The binder covered a patch of a rhodanese domain-containing protein from a Pelagibacteraceae bacterium, where the face of a helix lay beside several loops. It was a nanobody, numbered here sequentially along its chain, as is the target.

Target sequence: MIKQIKSSEVKKFIESNPETVLLDVRTEDEWNSLGKPDTKNFGIKSYFITISQDSNFLESVKQNINKKNQVLVMCAAGGRSMIAANLLANEGYSVLNISDGFSGNKEDPGWKNSGLPSLINI

Starting nanobody: QVQLVESGGGLVQPGGSLRLSCAASGSISRLSLVGWYRQAPGEQRESVASMVNGVNTQYADSVKGRFTISRDNAKNTVALQMNSLKPEDTAVYYCHAIQLLRRGYSEYWGQGTQVTVSS

The two are predicted to dock like this:
Amino acid sequence: MIKQIKSSEVKKFIESNPETVLLDVRTEDEWNSLGKPDTKNFGIKSYFITISQDSNFLESVKQNINKKNQVLVMCAAGGRSMIAANLLANEGYSVLNISDGFSGNKEDPGWKNSGLPSLINI
Amino acid sequence: QVQLVESGGGLVQPGGSLRLSCAASGSISRLSLVGWYRQAPGEQRESVASMVNGVNTQYADSVKGRFTISRDNAKNTVALQMNSLKPEDTAVYYCHAIQLLRRGYSEYWGQGTQVTVSS
């Protein structure tokens, strides 16, 4: 079972978990049109790696993200990030799913609508 | 393309049970995520239950212990067993799937089936 975290809880989580990184698994078109999370002021790295059917996604994660990191995984609203989180957990990563994603859902506003730092011109 | 068709909705009294079924036109084993959403009048659609790779299940807190998602690859169906139904479970229930592609993904929705929980 994949544990969930809300975007509004991320800052406080990082304070207790300094080895945290953010992984955004959306498409390039979504990043370009809707924006990206900006974690610079949280002092953690963000990675932008589109989830796909083939092994390229997992290979890209392994090349960029250490298994010692706590990984927070996001997509737009939580579906794709649940797939990514399960794949990473099976590979031995410590993962949490950002349940409201970048764009939010019925229960929570998401990264962008919570007013969290975002990049628009990338 | 995959078509999803729900069945099994209806009217039931509080405390009752229903079993929803979702038939897929393509092979369900190719769908990376299958699940159920619901939408009550005036509300946004919300996730109820999902299954990743046929084994990893997730449930909304409001339905945990009452609802069970299952998959039958031979029949090419996804089911939602709904027990201990409450009036707040009244909604249109949608079958949902995500198929990962080599580049990107496809997302599929059924037409929905009405579930009404009322005395």

At the outset, target I83 on the helix was surrounded by binder S32 and L33 from CDR1, V52 from CDR2, and I98 and L100 from CDR3. CDR3 also ran along the target loop containing S52 and Q53. All structures and outcomes described here were computed, and none was tested by experiment.

The first step combined V52I, I98R and the CDR3 edit G104A, for a large predicted loss. Binder I98 had rested against target G79 and I83, a nonpolar spot probably ill suited to arginine's charge. The variant could not be placed reliably, however, so the cause stayed uncertain. The starting design remained the current lead.

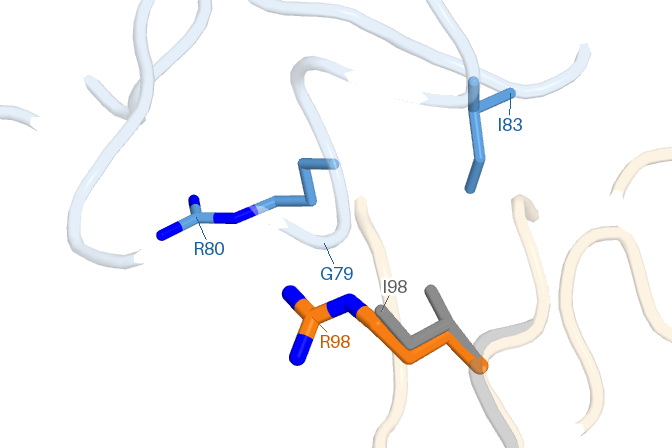
I98R is overlaid on the earlier pose, with the old side chain gray, the new one orange, and target G79, R80 and I83 blue. Each close-up shows one of several predicted models, with close polar atoms joined by dashes; the discussion ignores those that don't recur across predictions.

V52I, together with Q99E and L100I in CDR3, was predicted to be beneficial. Binder I52 kept valine's contacts with target I83 and N86, and position 99 stayed off the interface. I100 gained a backbone hydrogen bond to target Q53, the backbone of binder R102 bonded to S52 and D54, and binder Y105 bonded to R80. Isoleucine branches close to the backbone and may have steadied CDR3, although no edit was isolated. All three entered the current lead.

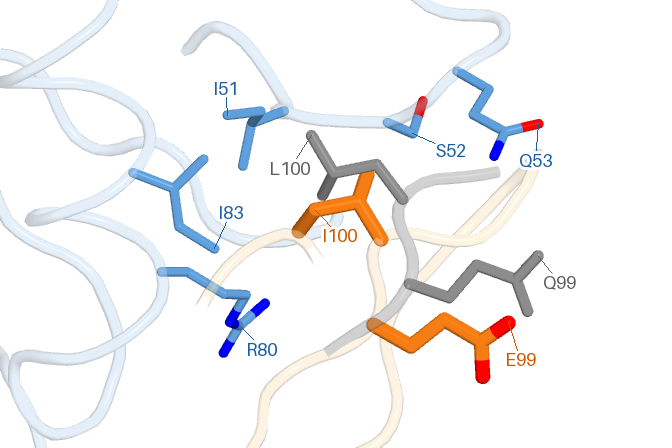
L100I and Q99E are shown with target I51, S52, Q53, R80 and I83.

Next came G54E and N56S in CDR2 with I98L, a set computed to be unfavorable. Binder S56 formed a hydrogen bond to target N86, E54 made no lasting contact, and L98 still covered G79 and I83. Binder I100 and R102 lost their backbone bonds to the target's S52–D54 loop, which may have outweighed the new bond.

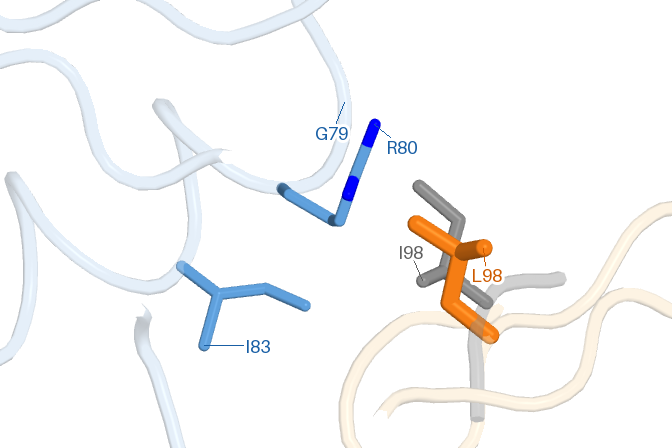
I98L appears beside target G79, R80 and I83.

Pairing L31M in CDR1 with I98L was expected to hurt. Neither residue at position 31 engaged the target, while position 98 traded target I83 for R80. Some contacts appeared elsewhere, but the hydrogen bonds from binder I100 to Q53 and Y105 to R80 vanished, suggesting a disturbed CDR3.

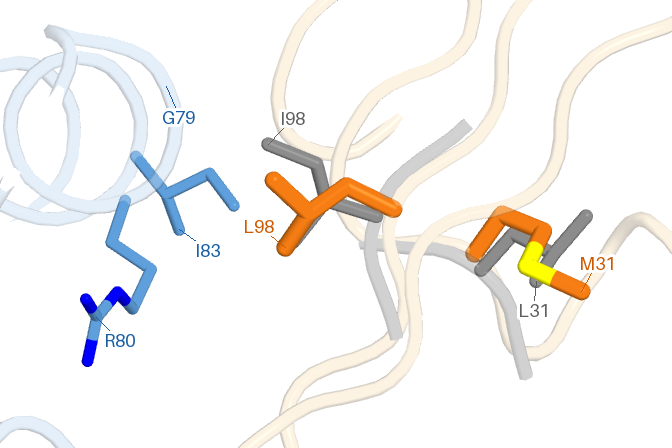
I98L and L31M are drawn with target G79, R80 and I83.

S32Y, L33E and N56M were predicted to be strongly deleterious, and no dependable complex emerged. Binder S32 and L33 had both touched target I83. A bulky ring and a carboxylate beside that hydrophobic side chain could plausibly have crowded the site and buried a charge.

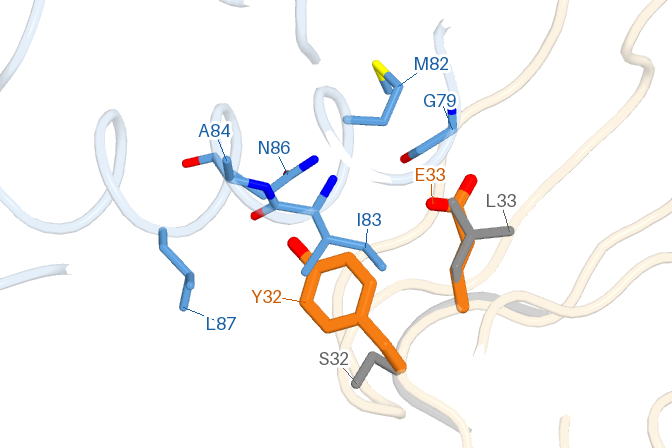
S32Y and L33E are overlaid on the earlier pose near target G79, M82, I83 and N86.

Combining L31M, N56S and the CDR2 edit T57I brought a predicted gain. Binder N56 had only grazed target N86 and N90, whereas the shorter serine hydrogen-bonded to N86. M31 and I57 made no steady contact. Because the same bond had appeared in the unfavorable third step, it offered only a partial explanation. This variant became the current lead.

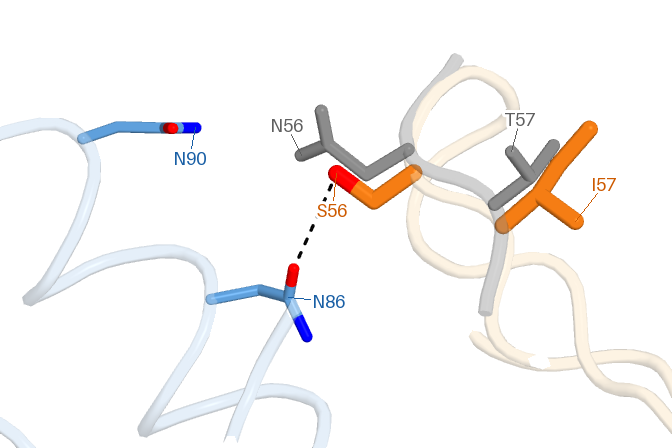
N56S and T57I are shown with target N86 and N90.

The CDR3 edits R102K and R103H were predicted to be harmful. Binder R102 had made backbone bonds along target S52–D54 and a salt bridge with D54, but lysine merely leaned against D54. Position 103 stayed marginal. Positive charge alone seemed insufficient at 102, perhaps because lysine lacks arginine's reach and broad hydrogen-bonding group.

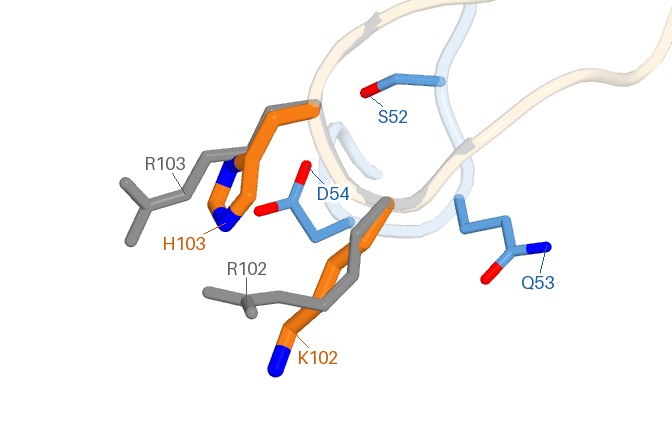
R102K and R103H appear with target S52, Q53 and D54.

With L33V and R102F, the predicted loss was large. Binder V33 still met target I83, but F102 kept none of arginine's contacts and the nanobody sat differently. Phenylalanine cannot pair with the charge of target D54, so an anchor may have been removed.

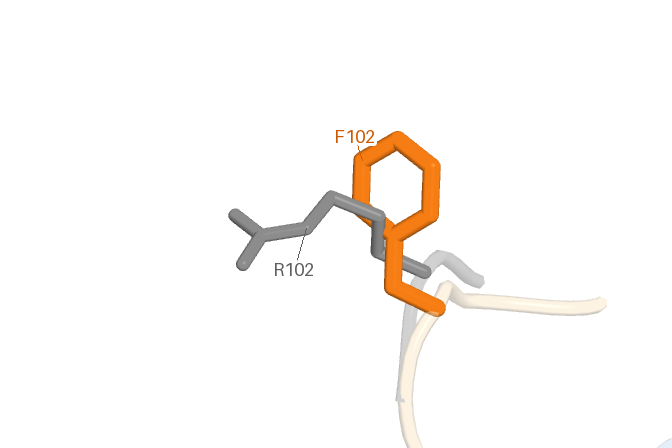
R102F is shown with the old binder laid onto the new pose.

S32D with Y105N was computed to be highly unfavorable, leaving no trustworthy placement. Binder Y105 had both lain against target R80 and hydrogen-bonded to it, which the short asparagine would struggle to reproduce. Aspartate at 32 would also bring a charge near target I83. Either edit could have been responsible.

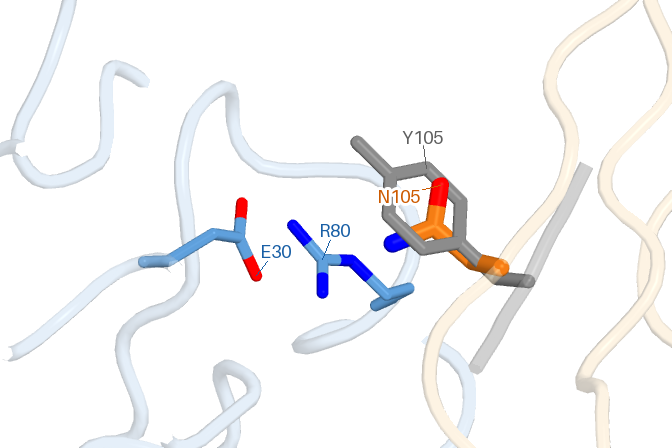
Y105N is overlaid on the earlier pose beside target E30 and R80.

A step within CDR3, comprising I100L, L101Y and R103S, gave a predicted loss. Binder Y101 preserved the main-chain bond to target Q53, and S103 lacked any steady contact. L100 packed against I51, R80 and I83, but the backbone bonds from binder 100 to Q53 and from R102 to S52 and D54 disappeared. Those bonds had arrived alongside I100, supporting the inference that isoleucine helped shape the loop.

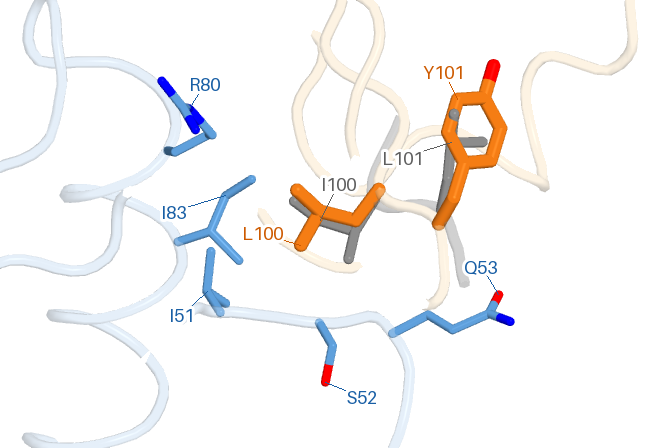
I100L and L101Y are drawn with target I51, S52, Q53, R80 and I83.

Q58N in CDR2 and I100E were expected to hurt badly. Binder Q58 had lain against target M1 and I2, bonding to the I2 backbone. In the altered binding orientation, N58 had left that site and E100 had moved from target S52 and I83 to G79 and R80. A shorter amide and a charge in a hydrophobic position were both plausible causes.

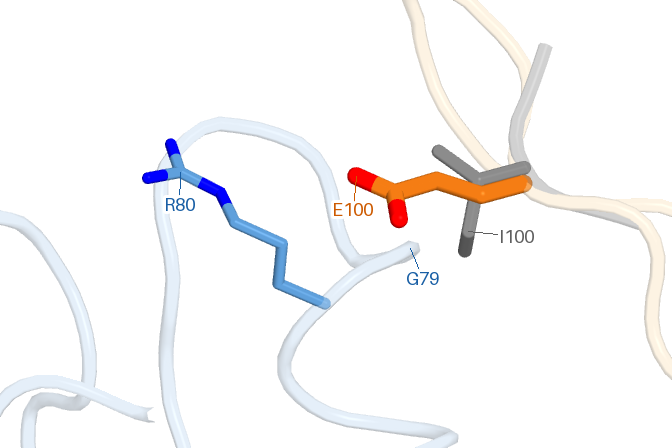
I100E appears near target G79 and R80, with the old binder laid onto the new pose.

I98V, L101F and R102K together were predicted to be very harmful. With no reliable model of the complex, contacts could not explain the result. Valine may have covered target G79 and I83 less fully, while lysine may again have loosened the hold on D54.

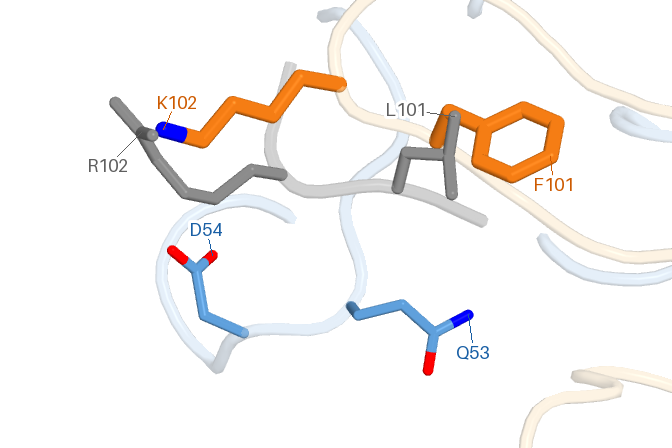
R102K and L101F are shown with target Q53 and D54.

G54E and I98L, applied next, were computed to be favorable and joined the current lead. Binder E54 stayed clear of the target, and L98 covered G79 and R80 in place of G79 and I83. Binder I52 reached target M82, and framework R45 formed a salt bridge with target E107. This variant differed from the unfavorable third-step design only by L31M and T57I, suggesting that residues outside the interface influenced how the others fitted.

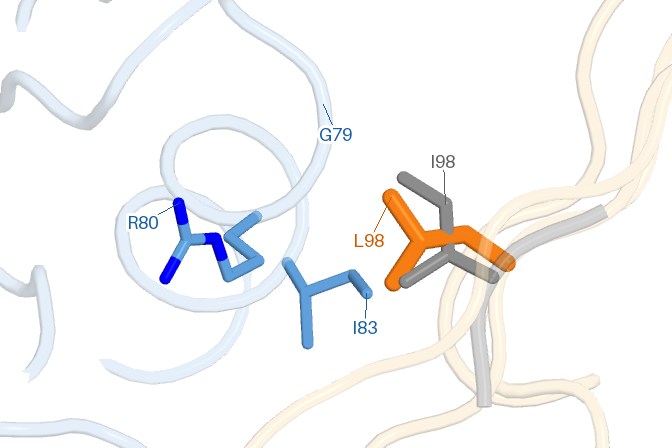
I98L is drawn against target G79, R80 and I83.

I52L, L101Y and R102K produced a large predicted loss and a different binding orientation. Binder I52 had spanned target M82, I83 and N86, but leucine retained only I83, while Y101 and K102 lost their hold on the target. Tyrosine had preserved the Q53 bond earlier, so its detachment probably reflected the combination.

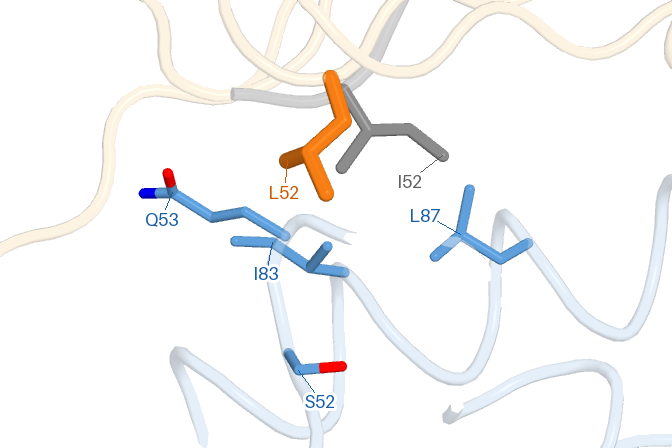
I52L appears with target S52, Q53, I83 and L87, with the old binder laid onto the new pose.

S32L, the CDR2 edit N53L and R103F were predicted to be severely deleterious. They removed binder N53's hydrogen bond to target N86 and the salt bridge that R103 by then made with D54. The nanobody shifted, bringing L32 against target I51, S52 and I83, L53 against Q53, and F103 against D29, E30 and S33. Nonpolar packing apparently could not replace the polar pairings.

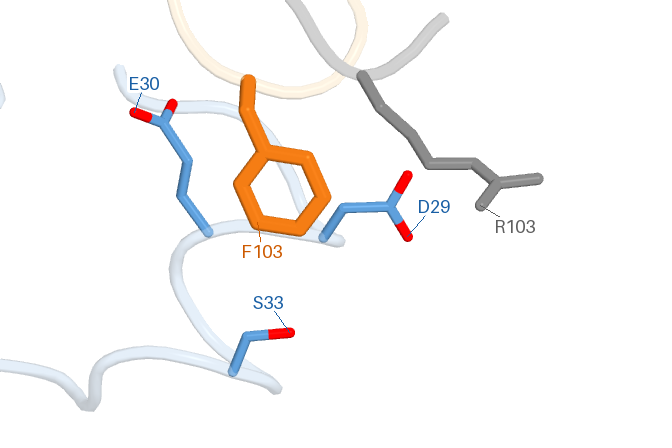
R103F is shown near target D29, E30 and S33, with the old binder laid onto the new pose.

For L33G with R103T, the computed outcome was strongly unfavorable, and the binder found no well-defined position. Glycine removed the side chain that had covered target G79 and I83, and threonine could not sustain a salt bridge with target D54. Both may have contributed.

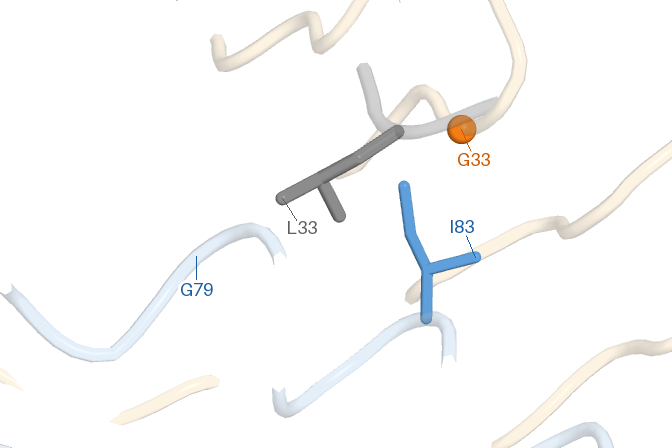
L33G is drawn beside target G79 and I83.

The best design overall came from the thirteenth step and carried L31M, V52I, G54E, N56S, T57I, I98L, Q99E and L100I. It showed a large predicted gain over the start, with a confidently modelled interface.

Final nanobody: QVQLVESGGGLVQPGGSLRLSCAASGSISRMSLVGWYRQAPGEQRESVASMINEVSIQYADSVKGRFTISRDNAKNTVALQMNSLKPEDTAVYYCHALEILRRGYSEYWGQGTQVTVSS

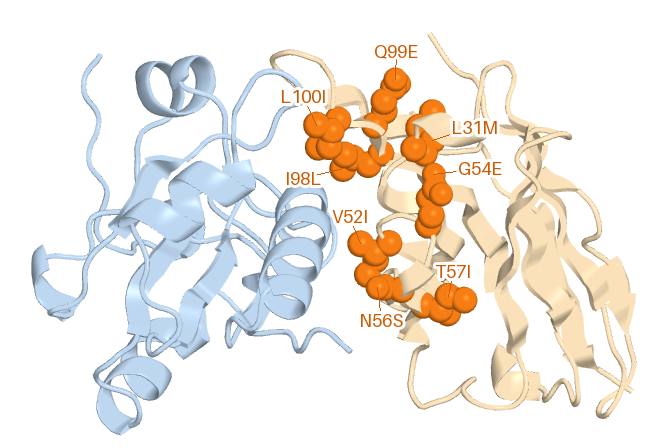
The whole final complex shows the target in pale blue, the binder in pale orange, and side chains that differ from the start as orange spheres.

Against this target, the predictions favored a nonpolar cover for the helix around G79, M82 and I83, supplied by binder L33, I52, I100 and, depending on context, leucine or isoleucine at 98, with a small serine at 32. Around that cover they favored polar N53 and S56 facing target N86, Q58 reaching the target's amino terminus, aromatic Y105 on R80, and framework Q44 and R45 beside E107. Along the target's S52–D54 loop, they favored backbone hydrogen bonds from binder positions 100–102, with arginines at 102 and 103 paired with D54. Although edits were always tested in groups, the predictions argued against putting charge into the nonpolar cover, enlarging position 32, shrinking position 33, or replacing either arginine.